# Side-chain requirements of a minibinder for clostridial HPr

The binder covers a largely helical surface of the phosphocarrier protein HPr from Clostridia, where exposed methionines lie beside an arginine and a pair of lysines. It is a 90-residue minibinder that meets this surface with its first and third helices.

Target sequence: MVSKVVKVVNAEGLHMRPAGIVAKAAKDHPECEIMMKANGKDIKAKAVMQIMAAGIKKDTEVEIIVTGENEQAVLDEFVKMFEDGFGE

Starting binder sequence: SDEEVAREIRELEKELEAIVREKEGLVKRLRSKELARKIAAGRRKLKRIKARAESIRAPRGKRRELADIVLVASLVIDELDEALEREARQ

In silico complex, binder last:
């Protein structure tokens, strides 16, 4: 299990587009459990509805937690997506 | 016109977001056939949203937004299907 805290840089937070990108990327790693902790909520990264409902805004701190095969590489991928603002 | 397409895209986005807000909590607590019917009704609305987004002809700059709607609608449909399958096994 590995984890890292990232800050959301997107002006509109994790709205529909970033939420979809996170969920799709998470589903591409069936060998990993990928969790997010934000706003006092435990969020499954594979569940786009949980991400969208969490109210994650710009500057929200999100702890990304990955457990499974290649967990560090998968964590690094997600950290980079957040830091890049999902291409926004 | 491009303005009409942009307006329709925003309407689809709002509909999709409203369904997510309403159904997210129901999925977590799905324990009855009544809640399963509410989930299934949301699933049908999502299929309509997805179909509309797939049918809209849009300028190149708006195709990405339509693709985002299709992707998210598909992901939500999958989550609702998983919840309904889990309830059916109980």
């Amino acid at each position: 299990m590995v984890s890292k805290v990232v800050k959301v840089v997107n002006a509109e937070g994790l709205h529909m587009r970033p939420a979809g990108i996170v969920a799709k990327a998470a589903k591409d790693h069936p060998e990993c459990e990928i969790m997010m902790k934000a706003n006092g909520k435990d969020i499954k990264a594979k569940a786009v509805m949980q991400i969208m409902a969490a109210g994650i805004k710009k500057d929200t701190e999100v702890e990304i937690i990955v457990t499974g095969e290649n967990e560090q590489a998968v964590l690094d991928e997600f950290v980079k997506m957040f830091e890049d603002g999902f291409g926004e | 016109s491009d303005e009409e397409v942009a307006r329709e895209i925003r309407e689809l986005e709002k509909e999709l977001e409203a369904i997510v807000r309403e159904k997210e909590g129901l999925v977590k607590r799905l324990r009855s056939k009544e809640l399963a019917r509410k989930i299934a009704a949301g699933r049908r609305k999502l299929k309509r949203i997805k179909a509309r987004a797939e049918s809209i002809r849009a300028p190149r700059g708006k195709r990405r937004e339509l693709a985002d709607i299709v992707l998210v609608a598909s992901l939500v449909i999958d989550e609702l299907d998983e919840a309904l399958e889990r309830e059916a096994r109980q």

All structures and effects on binding described here are computed, and none has been tested by experiment. Each mutant is made from the baseline, meaning the best design up to that point, and every replacement is in the binder.

## The contact around HPr V48 and M49

The first mutant changes E to D at position 79 in helix 3. The glutamate lies against HPr A47, V48 and M49 and hydrogen-bonds to the backbone of V48 and M49. For this mutant, we would expect stronger binding than for the starting design. Aspartate keeps the backbone bonds, while binder V76 takes over the packing against HPr V48, and binder D78 and E82 gain salt bridges to HPr K27. The shorter side chain probably lets the helix settle closer. D79 is carried forward.

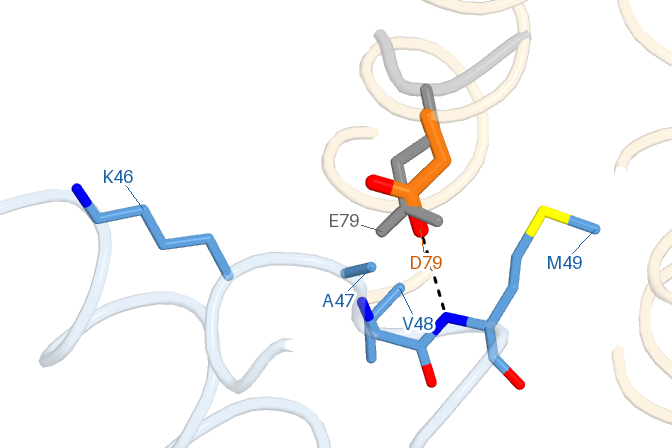
E to D at position 79 beside HPr K46, A47, V48 and M49, with the old side chain in gray, the new in orange and target residues in blue. Each close-up shows one of several predicted models, with close polar atoms joined by dashes; some don't hold up in repeat predictions, and the text doesn't count them.

The next mutant combines V to P at position 20 with D to E at position 79. Binder V20, in helix 1, touches HPr M49 and M52, while D79 holds the target backbone. This mutant is predicted to be by far the weaker binder and is dropped. Proline retains the methionine contacts, and binder E17 and E24 gain contacts with HPr M52 and Q50, respectively, but the salt bridges to HPr K27 disappear. Restoring glutamate probably explains part of the loss, and proline may also distort helix 1, though its share is not isolated.

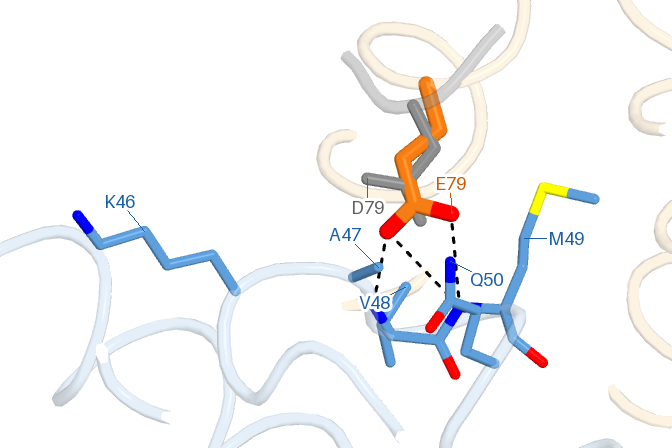
D to E at position 79, with HPr K46, A47, V48, M49 and Q50.

## The edge of helix 1 and the adjoining helix 2

K to R at position 28 alters a helix 1 residue that has no consistent contact with the target. The predicted effect on binding is neutral. Arginine only brushes HPr D42 and Q50, apparently too loosely to form a useful charge pair, and the baseline keeps lysine.

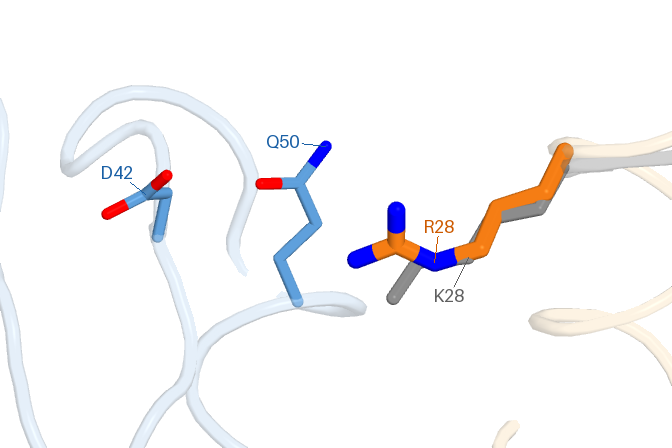
K to R at position 28, near HPr D42 and Q50.

L to E at position 35 falls in helix 2, where the leucine makes no lasting contact with HPr. The replacement strengthens the modeled interaction. Glutamate does not engage the target either, although binder V27 now rests against HPr M49. A small adjustment of the helical bundle could be responsible, but direct contacts do not explain the gain. E35 joins D79 in the baseline.

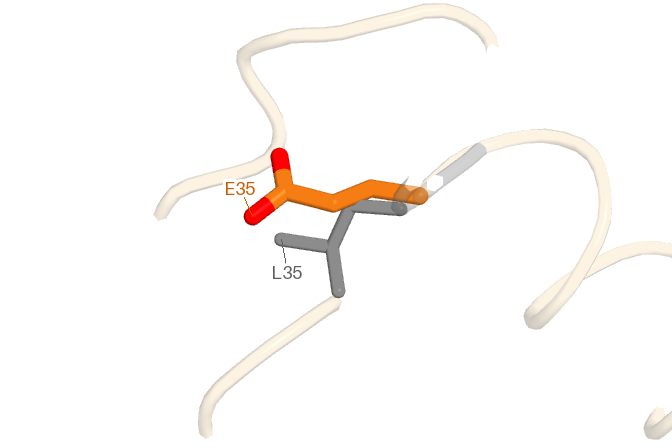
L to E at position 35, with no target residue close enough to be drawn.

K to R at position 28 is then tried on this new baseline, in which the lysine grazes HPr Q50. We would expect binding on par with the baseline. Arginine makes the same marginal contact, which suggests that the position is too peripheral for this exchange to matter. K28 stays.

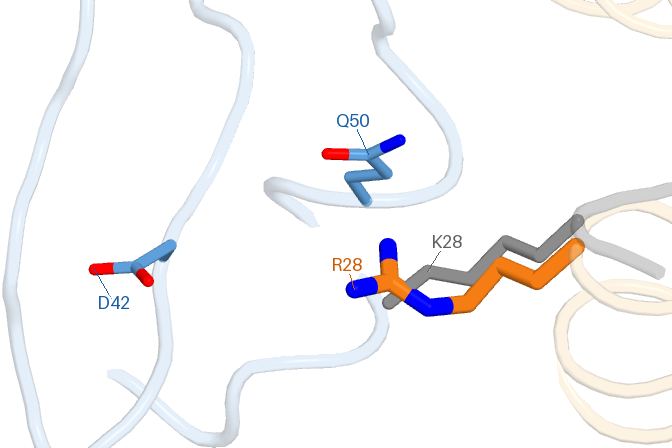
K to R at position 28, shown with HPr D42 and Q50.

## The target helix from M16 to K27

R to Q at position 64 replaces a helix 3 arginine that lies against HPr R17, placing like charges close together. The mutant is predicted to bind neither more strongly nor more weakly. Glutamine preserves the contact without the charge, so the repulsion seems to cost little, perhaps because binder D68 already pairs with HPr R17. The replacement is not retained.

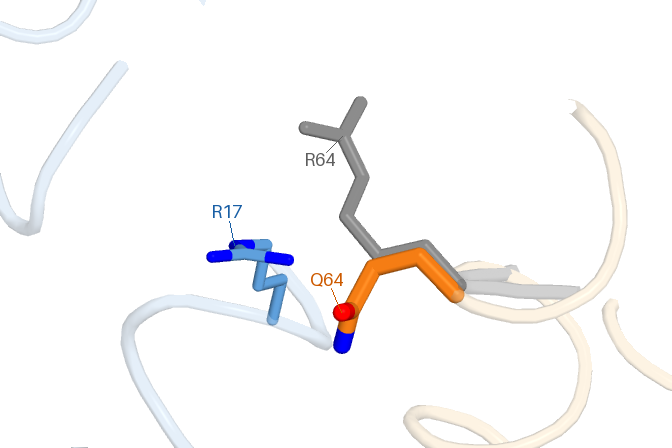
R to Q at position 64, next to HPr R17.

E to Y at position 13, in helix 1, puts an aromatic ring in place of a glutamate that touches HPr M16. The computed effect is neutral. Tyrosine touches the same methionine and finds no further partner, so its larger surface appears to add little. E13 remains.

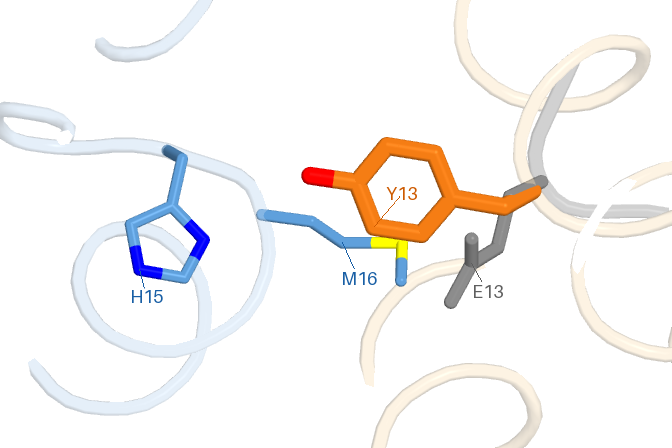
E to Y at position 13, with HPr H15 and M16.

L to A at position 75 shortens a helix 3 side chain that spans HPr G20, K27 and V48. This greatly weakens the predicted interaction. Alanine reaches only HPr V48. Because glycine has no side chain, HPr G20 leaves room that leucine probably fills and alanine cannot. The baseline keeps L75.

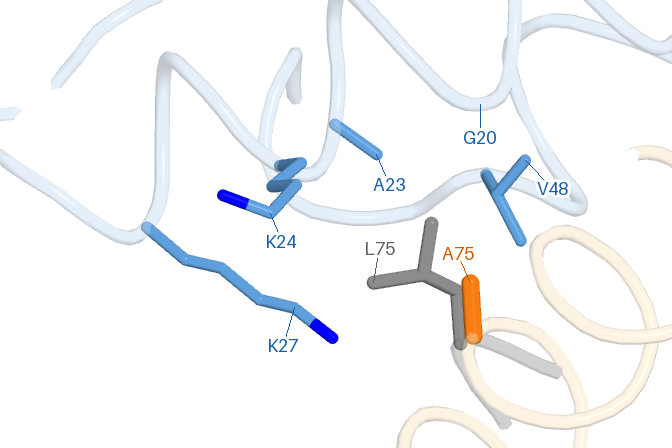
L to A at position 75, among HPr G20, A23, K24, K27 and V48.

## The methionine surface and its borders

The next mutant pairs L to V at position 16, in helix 1, with L to M at position 80, in helix 3. The original leucines touch HPr M16 and M49, respectively. We would expect this mutant to bind more strongly than the baseline. Each new residue keeps its predecessor's partner, so the contacts alone do not explain the gain. A better hydrophobic fit is plausible, but neither replacement can be credited separately. Both are carried forward.

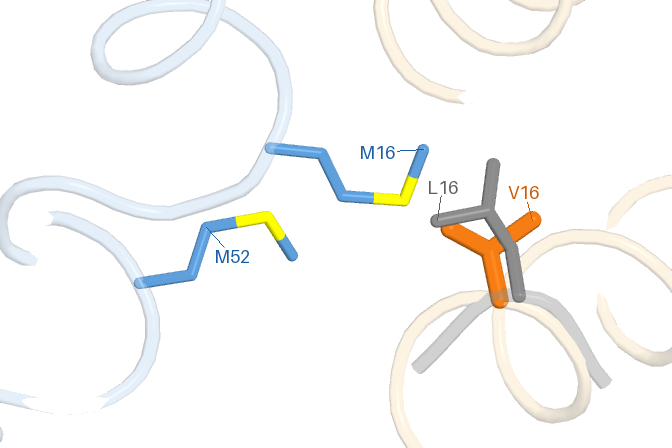
L to V at position 16, with HPr M16 and M52.

L to S at position 71 places a small polar residue in helix 3, where leucine lies over HPr G20 and K24. The mutant is modeled as neither a stronger nor a weaker binder. Serine gives up that packing and forms a hydrogen bond to HPr K24. The leucine may have contributed little to begin with. L71 is kept.

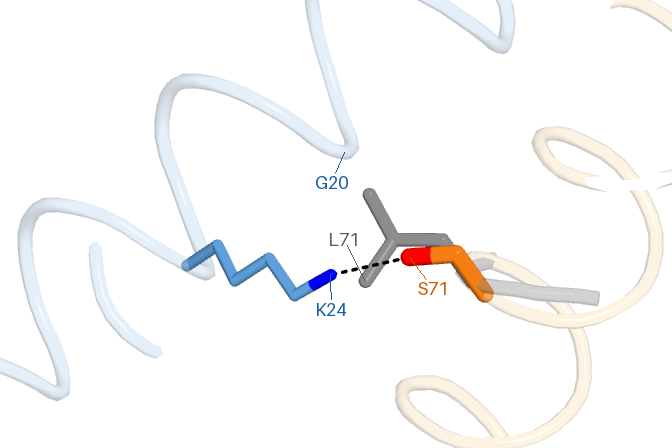
L to S at position 71, facing HPr G20 and K24.

V to Y at position 20 enlarges the helix 1 residue that sits against HPr M49 and M52. The predicted effect is strongly unfavorable. Tyrosine still touches both methionines, and binder L75 gains a contact with HPr A23, but binder M80 loses its hold on HPr M49. The ring probably crowds a site suited to a compact side chain, displacing its neighbors. Valine stays.

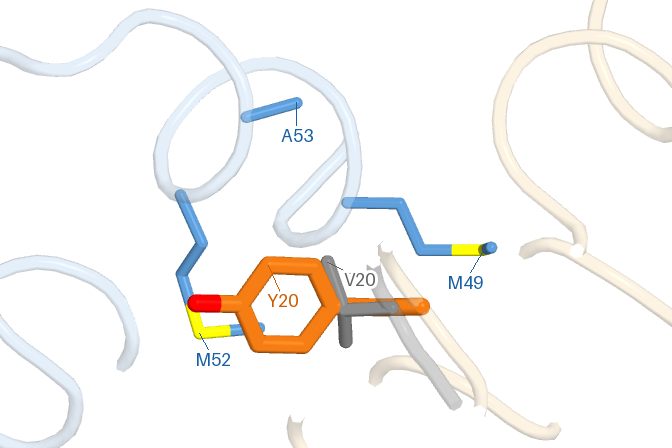
V to Y at position 20, with HPr M49, M52 and A53.

E to K at position 13 reverses the charge of a residue in contact with HPr M16. It leaves the modeled interaction essentially unchanged and is not adopted. Lysine touches the methionine as glutamate and tyrosine do, which suggests that this contact uses the carbon portion of the side chain and is indifferent to charge.

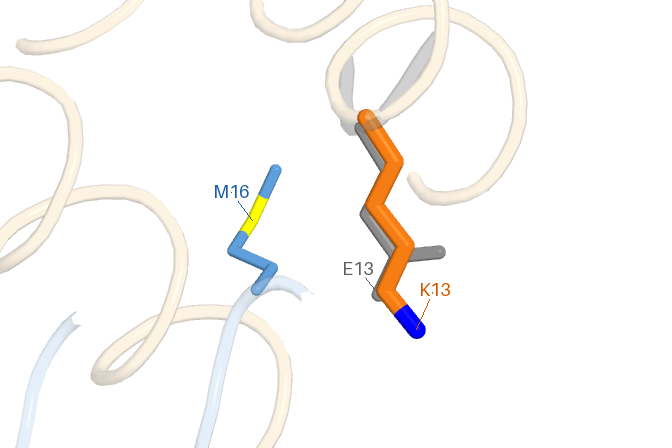
E to K at position 13, beside HPr M16.

E to D at position 17 shortens a helix 1 residue that only skims HPr M16 and M52. Binding is expected to be about the same as for the baseline. Aspartate is just as loosely engaged, and neither acidic side chain seems to offer much to these methionines. Binder E17 is retained.

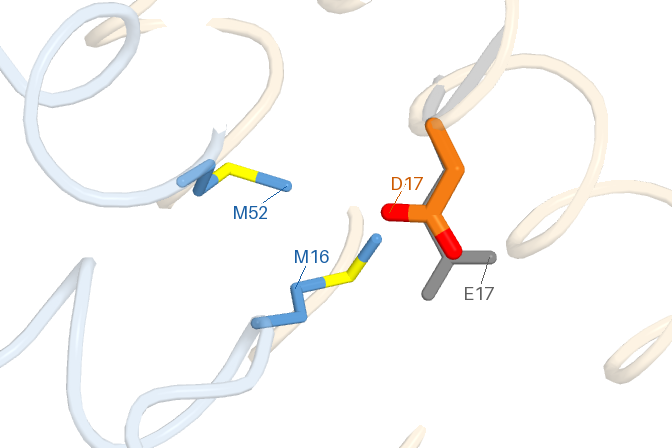
E to D at position 17, near HPr M16 and M52.

## The binding face of helix 3

D to E at position 78 lengthens a side chain that forms a salt bridge with HPr K27. The mutant is predicted to bind about as well as the baseline. Glutamate makes the same bridge, probably because the flexible lysine can accommodate either length. D78 stays.

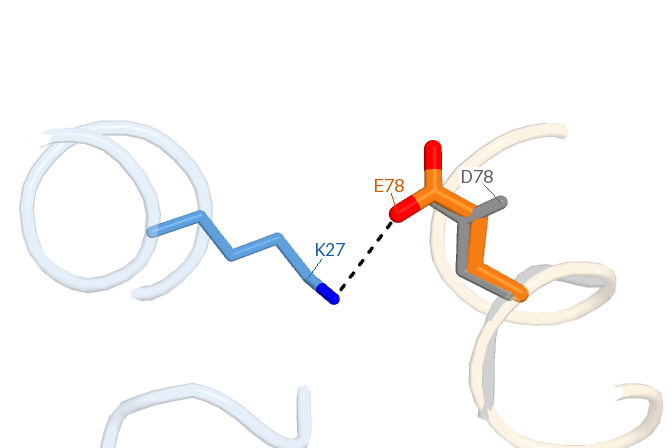
D to E at position 78, opposite HPr K27.

D to A at position 78 is made together with M to A at position 80. In the baseline, D78 pairs with HPr K27 and M80 lies against HPr M49. The computed effect is strongly unfavorable, and the mutant is set aside. Neither alanine maintains contact with the target. Binder V76 also loses HPr V48, while binder D79 pairs with HPr K27 and gives up both its contact with HPr A47 and its hydrogen bond to the V48 backbone. D79 may be drawn toward the lysine once D78 is gone, but lost packing at position 80 could matter as much, and the two effects are not separated.

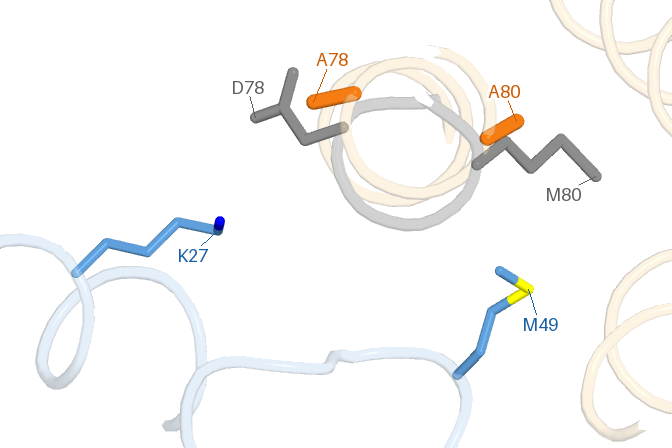
D to A at position 78 and M to A at position 80, with HPr K27 and M49.

R to V at position 64 substitutes a short nonpolar side chain for the arginine resting against HPr R17. The predicted interaction is essentially unaffected. Valine removes the like charge but scarcely reaches HPr R17. Taken with the glutamine mutant, this suggests that neither charge nor packing matters much here. R64 remains.

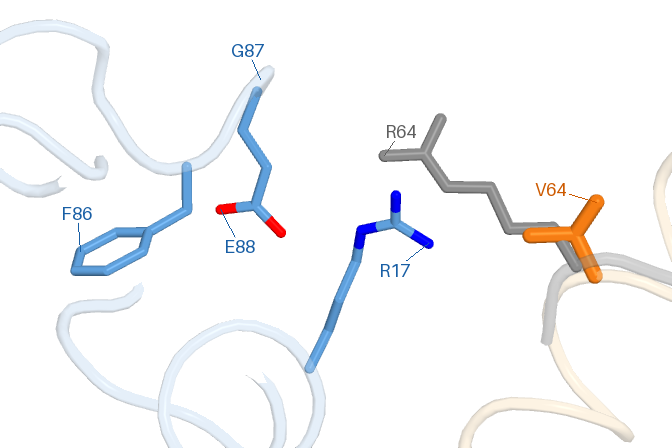
R to V at position 64, with HPr R17, F86, G87 and E88.

L to Q at position 71 puts an amide where leucine covers HPr G20 and K24. We would expect binding comparable to the baseline's. Glutamine only grazes both residues, which supports the inference that close packing at this position is dispensable. The baseline keeps leucine.

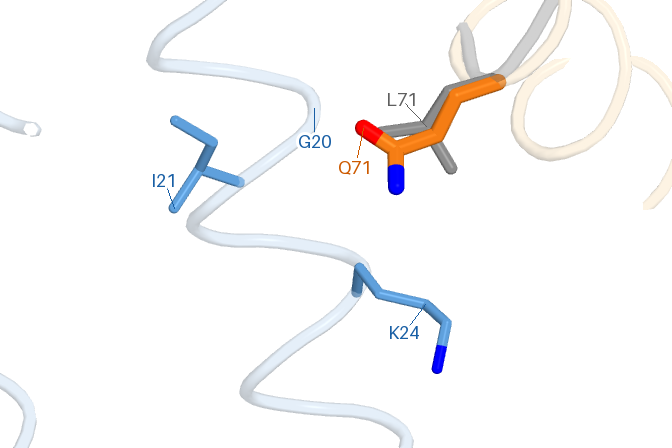
L to Q at position 71, near HPr G20, I21 and K24.

## The interface as a whole

The best design carries L to V at position 16, L to E at position 35, E to D at position 79 and L to M at position 80. It is predicted to bind far more strongly than the starting design, and its interface is modeled with confidence.

Final binder sequence: SDEEVAREIRELEKEVEAIVREKEGLVKRLRSKEEARKIAAGRRKLKRIKARAESIRAPRGKRRELADIVLVASLVIDDMDEALEREARQ

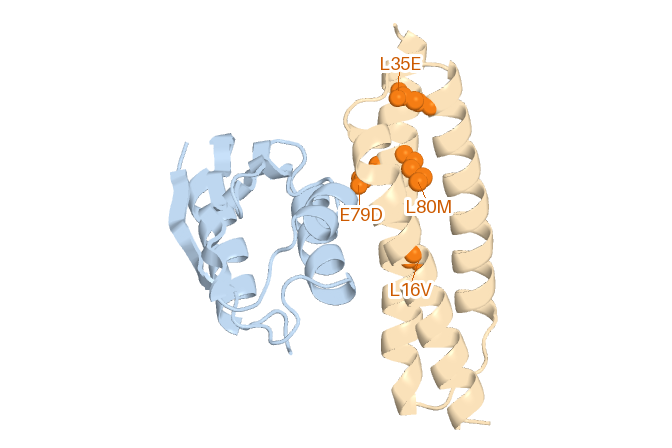
The final complex, with HPr in pale blue, the binder in pale orange and the side chains that differ from the start as orange spheres.

The predictions favor a binder that meets HPr M16, V48, M49 and M52 with closely fitted nonpolar side chains. These include valine at binder position 20 and a side chain with leucine's reach at 75, supported by valines at 27, 72 and 76. Valine at 16 and methionine at 80 are favored as a pair. Among the polar contacts, aspartate is preferred to glutamate at 79 for bonding to the backbone of HPr V48 and M49. Either acidic residue at 78 can pair with HPr K27, while binder D68, never varied, pairs with HPr R17. Glutamate at 35 is also favored, apparently indirectly.

Binder positions 13, 17, 28, 64 and 71 tolerate the replacements tried. The predictions argue against a bulky ring at 20, proline at 20 combined with glutamate at 79, alanine at 75, and alanines at 78 and 80 together.